Designing a minibinder against a Sphingomonas ATPase

The target, an ATPase from Sphingomonas (possibly one domain of it): MKACMVAAAALLVASAPARATVLASSGNGFEVESRVDTALPPAALFRAFGDLPSWWSAEHSYSGKSANLSLDLKPGGCWCERLPSGGGVEHMRVAFVDPPSRIVLTGALGPLLAEATTGVMQVVIEPSATGSSLVINYRAAGFAKGGAARLAPAVDQVLAIQAKRLAARAEELARKR

The starting binder: VTQEEKIAHFAAAYERAIEAGKDDFARRGALMWMSALIEGLEEDVPPEYVETLAEMKRQYKEARQ

In silico complex, binder last:
């Protein structure tokens, strides 16, 4: 008689402060998503989001100075960057705002402007048992040399870094109140 | 996204930054990719990639000049 050995594999669910994932990738598009859990209420994260210069990394800007960034958080509002030359960059444009829970933006982030690729970003903030969950999703499509899918890992990395910075800034502000 | 994929994307961004030369729009776009990929590797640098990360940082500084 065969001894039947059933090995139960324990699934270790790691709860990380920020998780980044390429959800989909094809020749002409991709989807990436980052999630951060925090003890803060949704309104605190929403307020911090609106103060873009305080949390977006200056190294991820054309001017190299986050003080040149601005966000007008209303439909048609610009997520823009002022350049020293007197010009500017439209990183994203606000399409929908439902305080404190959802922001939808359209645009090419900046570096995708060198391609013919653009997308939709959703920022979703939901209450949870321990605070709230921040999710930044970006879906992009279009033409890019070598295929738009090749851009997904770098975009995923950038958005993951910025989501962590947003949560950290919001936490810093909460401690000062 | 694997560490090898991140390193490959950094190398491609470095080439784009060098090729862009004085084209600030293209060069700064590529520099933003490079910076993101360094930061991502730094947060969870495996021992076998320590020297690779150091070389990536050197290339980034060079491309910014």
């Amino acid at each position: 008689m065969k001894a039947c050995m059933v090995a139960a594999a324990a699934l270790l669910v790691a709860s990380a402060p920020a998780r980044a994932t390429v959800l989909a990738s094809s020749g002409n598009g991709f989807e990436v998503e980052s999630r951060v859990d925090t003890a803060l209420p949704p309104a605190a994260l929403f307020r911090a989001f609106g103060d873009l210069p305080s949390w977006w990394s200056a190294e991820h800007s054309y001017s190299g100075k986050s003080a040149n960034l601005s966000l007008d958080l209303k439909p048609g509002g610009c997520w823009c960057e002022r350049l020293p030359s007197g010009g500017g960059v439209e990183h994203m444009r606000v399409a929908f705002v439902d305080p404190p829970s959802r922001i939808v933006l359209t645009g090419a982030l900046g570096p995708l402007l060198a391609e013919a690729t653009t997308g939709v970003m959703q920022v979703v903030i939901e209450p949870s048992a321990t605070g709230s969950s921040l999710v930044i999703n970006y879906r992009a499509a279009g033409f890019a040399k070598g295929g738009a899918a090749r851009l997904a890992p770098a975009v995923d990395q950038v958005l993951a870094i910025q989501a962590k910075r947003l949560a950290a800034r919001a936490e810093e502000l909460a401690r000062k109140r | 996204v694997t560490q090898e994929e991140k390193i490959a994307h950094f190398a491609a961004a470095y080439e784009r930054a060098i090729e862009a030369g004085k084209d600030d729009f293209a060069r700064r776009g590529a520099l933003m990719w490079m910076s993101a990929l360094i930061e991502g590797l730094e947060e969870d640098v495996p021992p076998e990639y320590v020297e690779t990360l150091a070389e990536m940082k050197r290339q980034y500084k060079e491309a910014r000049q």

All structures and binding outcomes here are the predictions of a computational model, not experimental observations.

Q: What does alanine in place of Gly40, in the binder's second helix, do?

A: The calculation rates it about level with the start. Ala40 rests against the target's Gln157, whereas the starting design has no dependable position on the target, but this brings no clear gain. The start remains the template, the best design so far, on which each step builds.

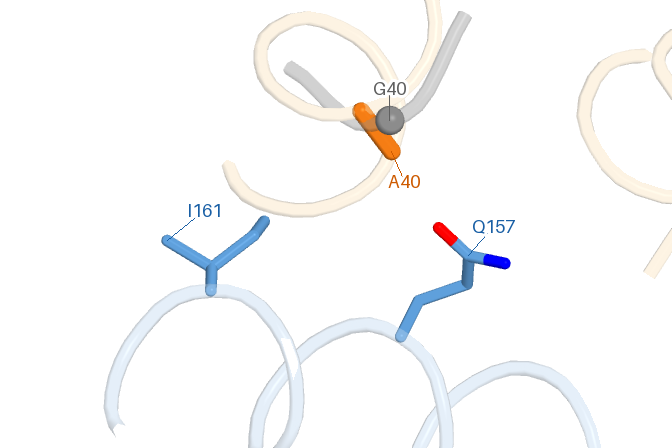
Alanine in place of Gly40 near target Gln157 and Ile161, with the old side chain gray, the new one orange and target residues blue. In every panel, a dashed line is a polar contact in that particular model; the description keeps to bonds found in a majority of the models.

Q: What about isoleucine in place of Val1, at the binder's tip, with glycine in place of Met32 and phenylalanine in place of Ala36 in the second helix?

A: This variant is less likely to bind, by the model, and is dropped. Neither it nor the template docks convincingly, so contacts cannot explain the difference.

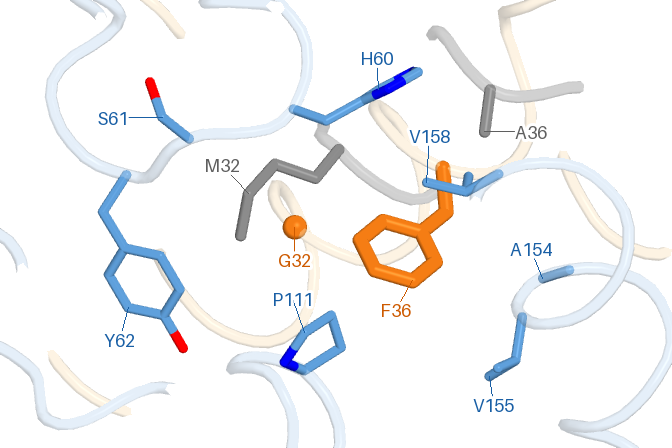
Phenylalanine in place of Ala36 and glycine in place of Met32, near target His60, Tyr62, Pro111 and Val158.

Q: How does the second helix take valine in place of Phe25, threonine in place of Met32 and glutamate in place of Ser35?

A: The calculation disfavors the set, and the template stays. The binder's placement is still uncertain. Valine and threonine branch close to the backbone and tend to suit helices poorly, which may contribute.

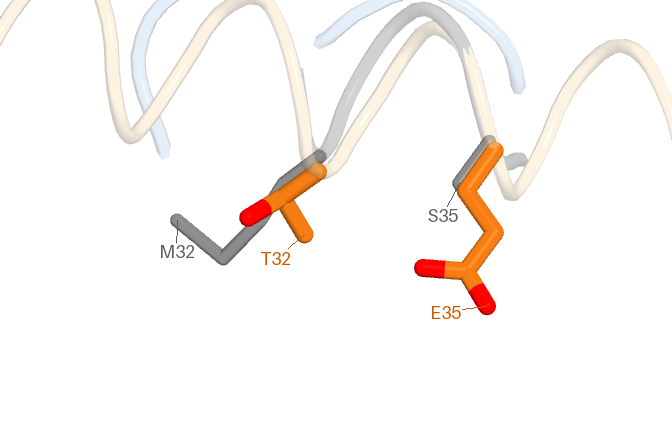
Threonine in place of Met32 and glutamate in place of Ser35, with the old binder overlaid on the new pose and no target residue near enough to draw.

Q: And histidine in place of Ala36 alone?

A: By the model, binding becomes less likely, so alanine stays. There is no reliable complex to inspect, but this isolated change hints that a larger side chain is unwelcome here.

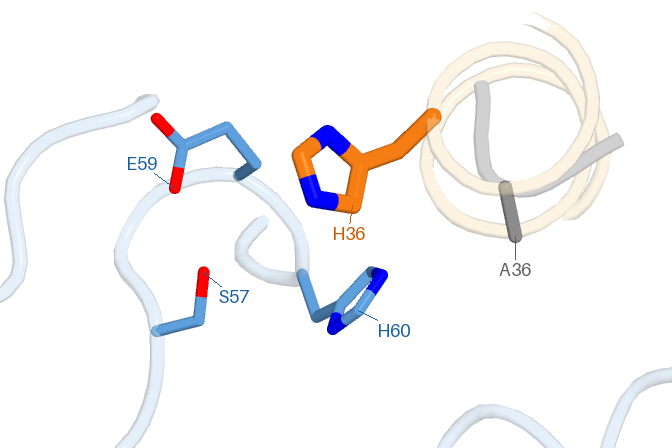
Histidine in place of Ala36 near target Ser57, Glu59 and His60, with the old binder overlaid on the new pose.

Q: What follows from asparagine in place of each of Lys6, Phe25 and Leu37, plus glutamine in place of Ala36?

A: The combination is disfavored by the calculation and set aside. Again no firm binding arrangement emerges. The second helix trades nonpolar side chains for polar amides, perhaps leaving less surface suited to burial against the target.

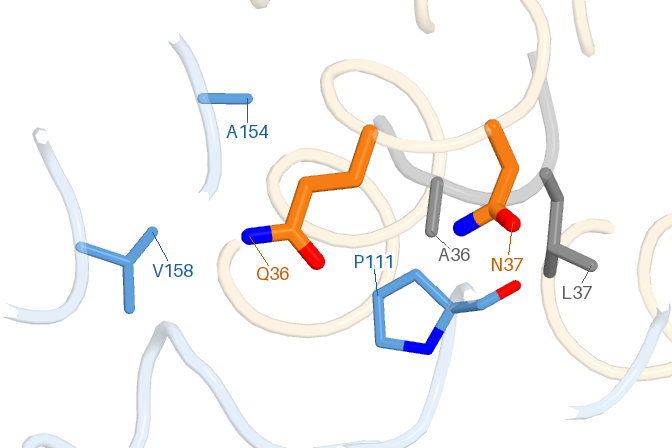
Glutamine in place of Ala36 and asparagine in place of Leu37 near target Pro111, Ala154 and Val158, with the old binder overlaid on the new pose.

Q: What happens with leucine in place of Trp33, midway along the second helix?

A: The model finds this design more likely to bind, and it becomes the template. The binder now takes a defined position, with Leu33 nestled against the target's Pro111 and Ala154. That patch is nonpolar, and tryptophan's double ring may have been too bulky to settle into it.

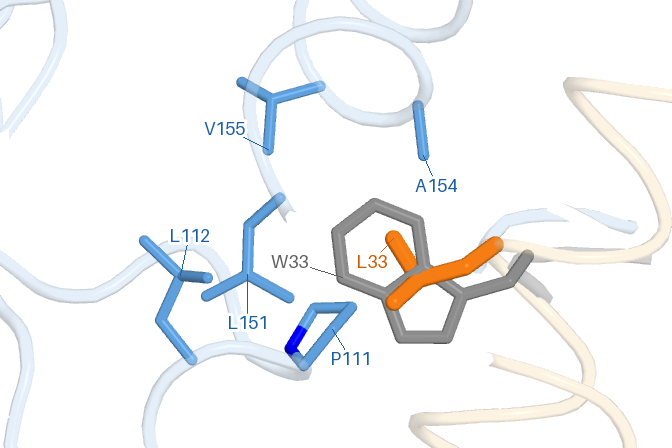
Leucine in place of Trp33 among target Pro111, Leu112, Leu151, Ala154 and Val155.

Q: Next, what of leucine in place of Glu19, valine in place of Ala26, asparagine in place of Arg28 and aspartate in place of Glu39?

A: They are strongly disfavored by the calculation, and none is kept. In the template, Glu19 forms a salt bridge with the target's Lys145, Ala26 grazes its Ala114, Arg28 lies on its Tyr62 and hydrogen bonds to that residue's backbone, and Glu39 leans on its Ile161. The variant has no trustworthy placement. Losing charge or reach could matter, but no single change can be blamed.

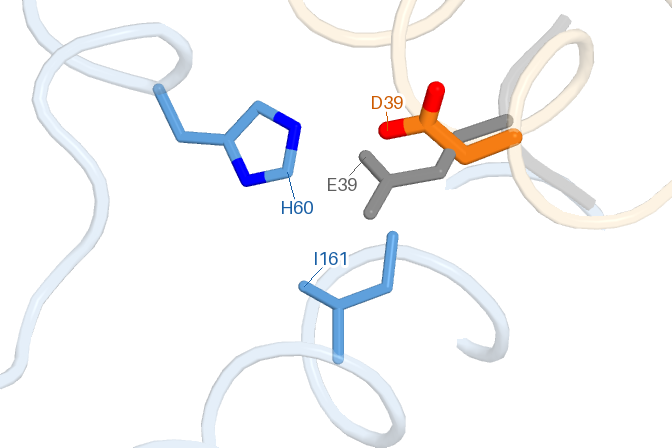
Aspartate in place of Glu39 beside target His60 and Ile161.

Q: How does arginine in place of His9, in the first helix, fare?

A: It leaves the binder less likely to bind, by the model, so it is not adopted. Both side chains lie against the target's Arg150 and Pro153, but only histidine hydrogen bonds to the Arg150 backbone. New contacts from binder Val1 to target Val22 and binder Lys6 to target Gln157 apparently do not compensate. An added positive charge near Arg150 may also be costly in this template.

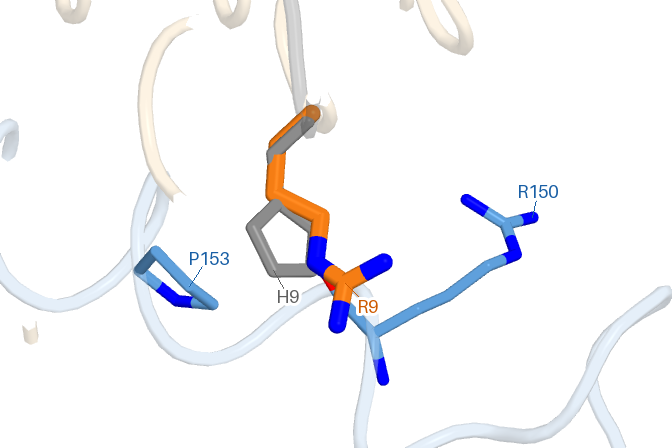
Arginine in place of His9 beside target Arg150 and Pro153.

Q: And aspartate in place of Ala12, a turn further along?

A: The calculation favors it, and Asp12 joins the template. Alanine had no lasting contact, while aspartate forms a salt bridge with the target's Arg150, the likely source of the gain. Elsewhere, binder Val1 meets target Asp156, and binder Phe25 leaves target Ala114.

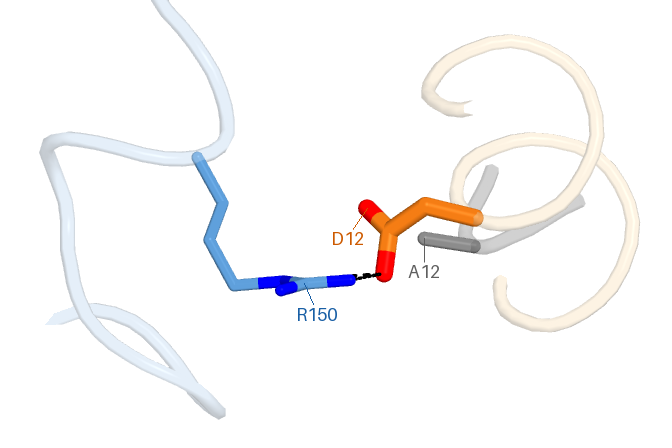
Aspartate in place of Ala12 beside target Arg150.

Q: What comes of aspartate in place of His9, tyrosine in place of Ser35 and methionine in place of Leu37?

A: Together they make binding more likely, by the model, and all are carried forward. Asp9 keeps contact with the target's Pro153 but lets go of its Arg150. Tyr35 lies against target Glu59, which serine only brushed, and Met37 reaches target Pro153 as well as Ala154. The whole binder shifts: its Glu19 pairs with target Arg150 and its Glu39 hydrogen bonds to target His60, while its Val1 and Arg16 give up some contacts. The credit cannot be divided among the changes.

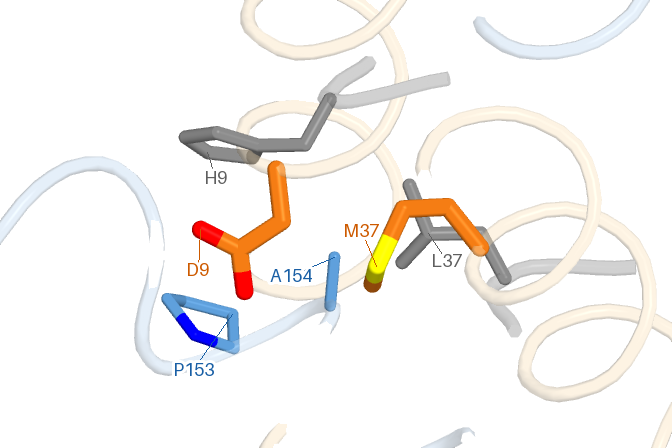
Methionine in place of Leu37 and aspartate in place of His9 near target Pro153 and Ala154, with the old binder overlaid on the new pose.

Q: What is the effect of lysine in place of Met32, leucine in place of Ala36 and, in the third helix, phenylalanine in place of Lys61?

A: The design is far less likely to bind, by the model, and the template stands. Met32 had lain along the target's His60, Ser61 and Tyr62, Ala36 had sat against its Ala154 and Gln157, and Lys61 had paired with its Glu59. No credible docking remains. A buried charge, crowding or the lost salt bridge could each play a part.

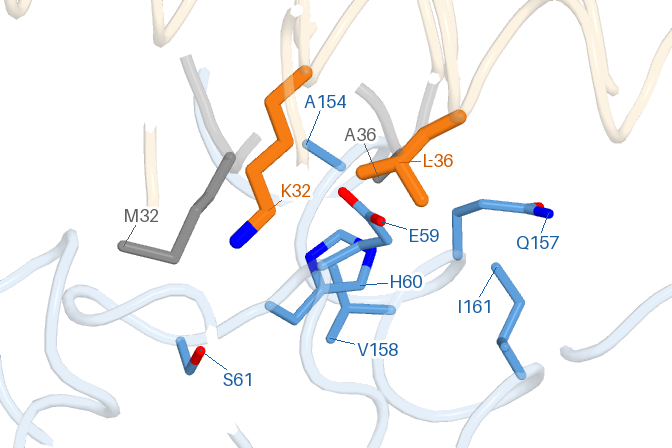
Lysine in place of Met32 and leucine in place of Ala36 near target His60, Ser61, Ala154 and Gln157, with the variant overlaid on the earlier design's pose.

Q: What about methionine in place of Lys6, leucine in place of Glu39 and tyrosine in place of Glu43?

A: The calculation heavily disfavors this step, which is discarded. Lys6 had no persistent partner, but Glu39 hydrogen bonded to the target's His60 and Glu43 to its Gln157. The variant cannot be placed with confidence, plausibly because this polar edge of the site suits the glutamates better than greasier side chains.

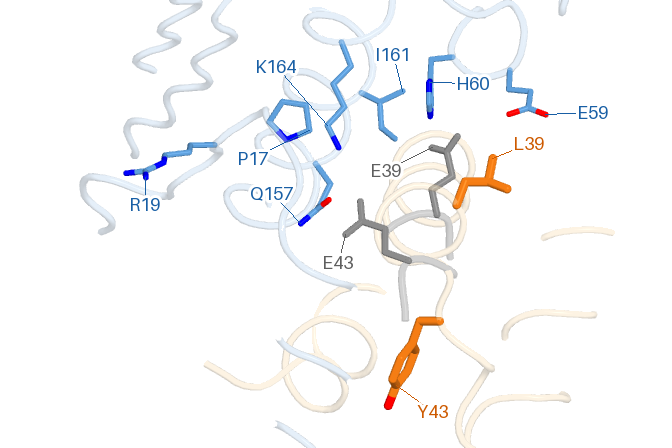
Leucine in place of Glu39 and tyrosine in place of Glu43 near target His60, Gln157, Ile161 and Lys164.

Q: How does the binder respond to arginine in place of Asp9, leucine in place of Ala13, tyrosine in place of Ala30 and leucine in place of Met37?

A: It is more likely to bind, by the model, and this becomes the template. Where Ala30 made no regular contact, Tyr30 covers the target's Ala114 and Glu115 and hydrogen bonds to the latter. Leu13 lightly touches target Leu151 and Ala154, and the restored Leu37 keeps methionine's partners. Arg9 lies on target Pro153 and Arg150, despite the like charge.

The binder shifts again, bringing its Val1 and Glu5 onto target Pro153, while its Arg16 trades target Glu115 and Leu151 for Lys145. Arginine at position 9 was disfavored alone, so the other changes may outweigh it, or the nearby Asp12 may now soften the repulsion.

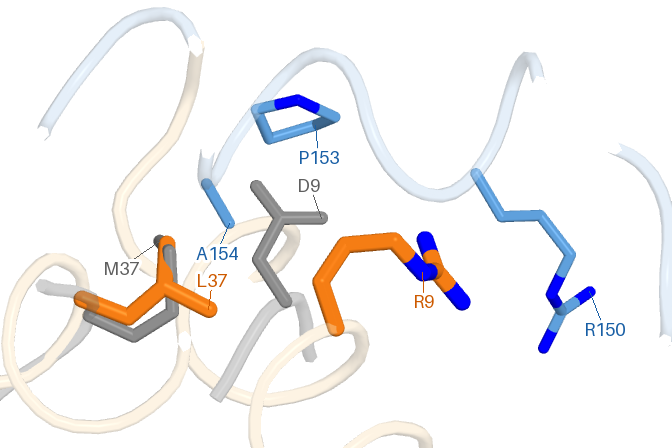
Leucine in place of Met37 and arginine in place of Asp9 near target Arg150, Pro153 and Ala154.

Q: What does glutamate in place of Arg28, early in the second helix, do?

A: It is disfavored by the calculation, so Arg28 stays. Glutamate still touches the target's Tyr62 but loses the hydrogen bond to its backbone. Arginine can donate to a backbone carbonyl and glutamate cannot, which probably explains the setback.

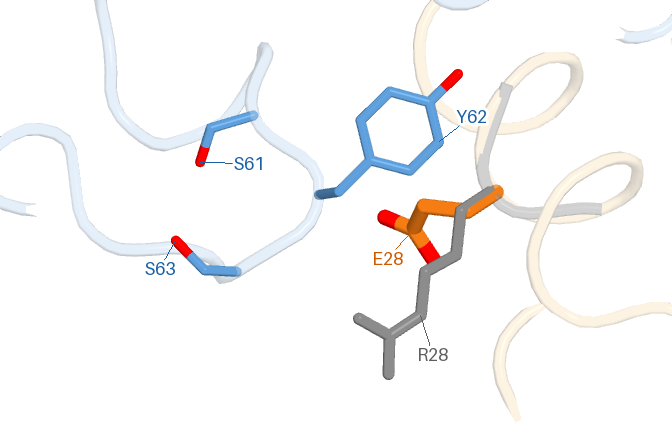
Glutamate in place of Arg28 beside target Ser61, Tyr62 and Ser63.

Q: And phenylalanine in place of Leu33?

A: The model sees little difference, and leucine is retained. Beyond the target's Pro111 and Ala154, the ring reaches its Leu112, Leu151, Val155 and Val158. Meanwhile binder Ala26 loses target Ala114, and binder Tyr30 no longer packs against target Glu115. The deeper fit may be offset by this loosening nearby.

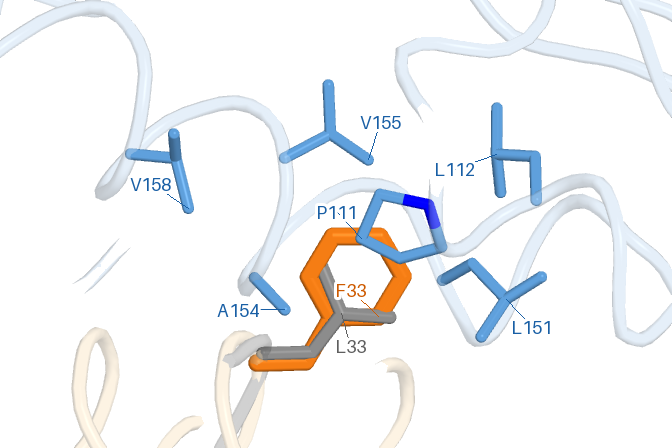
Phenylalanine in place of Leu33 among target Pro111, Leu112, Leu151, Ala154, Val155 and Val158.

Q: How does arginine in place of Ala36 turn out?

A: Binding is much less likely, by the model, and the change is rejected. Alanine sits against the target's Gln157 and Val158, whereas arginine contacts its Ile161 instead. Binder Val1 and Glu5 leave target Pro153, although binder Arg16 regains a salt bridge with target Glu115. The space seems too tight for a long side chain, in keeping with the earlier substitutions here.

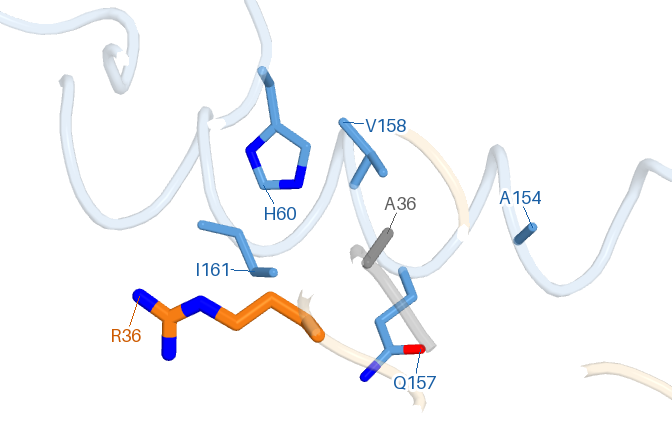
Arginine in place of Ala36 near target His60, Gln157, Val158 and Ile161.

Q: What results from serine in place of Asp12, proline in place of Arg16, methionine in place of Tyr35 and aspartate in place of Glu39?

A: The calculation disfavors them by a wide margin, leaving the template unchanged. Ser12 has a backbone hydrogen bond to the target's Arg150 instead of a salt bridge. Pro16 loses target Lys145 and may distort the first helix. Met35 only skims target Glu59, and the shorter Asp39 barely reaches target His60. New hydrogen bonds from binder Tyr60 and Arg64 to the target's backbone evidently cannot offset these combined losses.

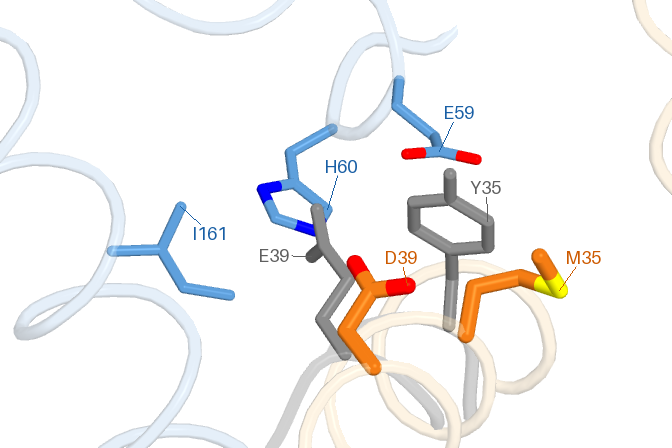
Aspartate in place of Glu39 and methionine in place of Tyr35 near target Glu59, His60 and Ile161.

Q: What happens with histidine in place of Lys6, phenylalanine in place of Ala26, tryptophan in place of Met32 and leucine in place of Ala36?

A: By the model, this variant is far less likely to bind, and it is not kept. Lys6 had only brushed the target's Gln157, but Ala26 fitted against its Ala114, Met32 against its His60 to Tyr62 loop and Pro111, and Ala36 against its Gln157 and Val158. The binder loses its defined position, possibly because enlarging these side chains together crowds the interface.

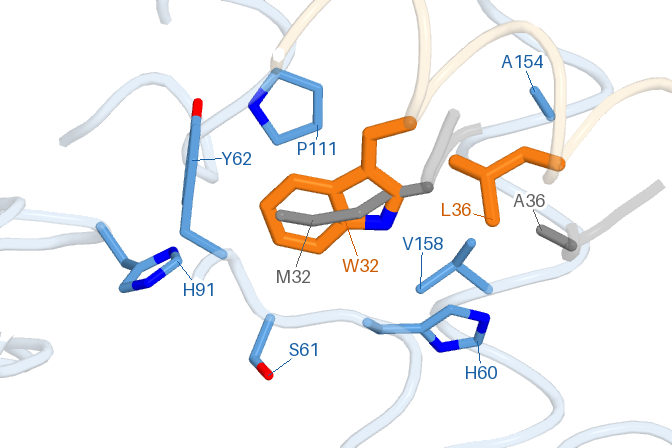
Tryptophan in place of Met32 and leucine in place of Ala36 near target His60, Tyr62, Pro111 and Val158.

Q: Which design comes out best overall?

A: The template that gained Tyr30. It has a confidently modelled interface and is far more likely to bind than the start, by the model. It differs from the start at Arg9, Asp12, Leu13, Tyr30, Leu33 and Tyr35.

Its sequence: VTQEEKIARFADLYERAIEAGKDDFARRGYLMLMYALIEGLEEDVPPEYVETLAEMKRQYKEARQ

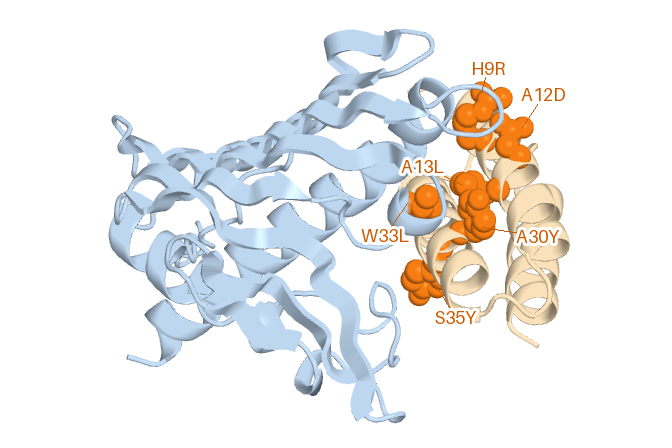
The whole final complex, with the target pale blue, the binder pale orange and side chains that differ from the start as orange spheres.

Q: What does this target want from a binder?

A: The predictions favor a second helix with a nonpolar center: leucine or phenylalanine at binder position 33 against target Pro111 and Ala154, and a small alanine at 36 against target Gln157 and Val158. Around it, they favor an acid at binder position 12 for target Arg150 and arginine at 28 for the backbone of target Tyr62.

Other binder residues were changed only in groups, so their support is weaker. Phe25 and Met32 lie on target Tyr62, Leu37 on target Pro153, Tyr30 on target Glu115 and Tyr35 on target Glu59, while Glu39 and Glu43 supply polar partners for target His60 and Lys164.

The calculation argues against tryptophan at binder position 33, anything larger than alanine at 36, glutamate at 28 and, less certainly, replacing Met32 or Glu39.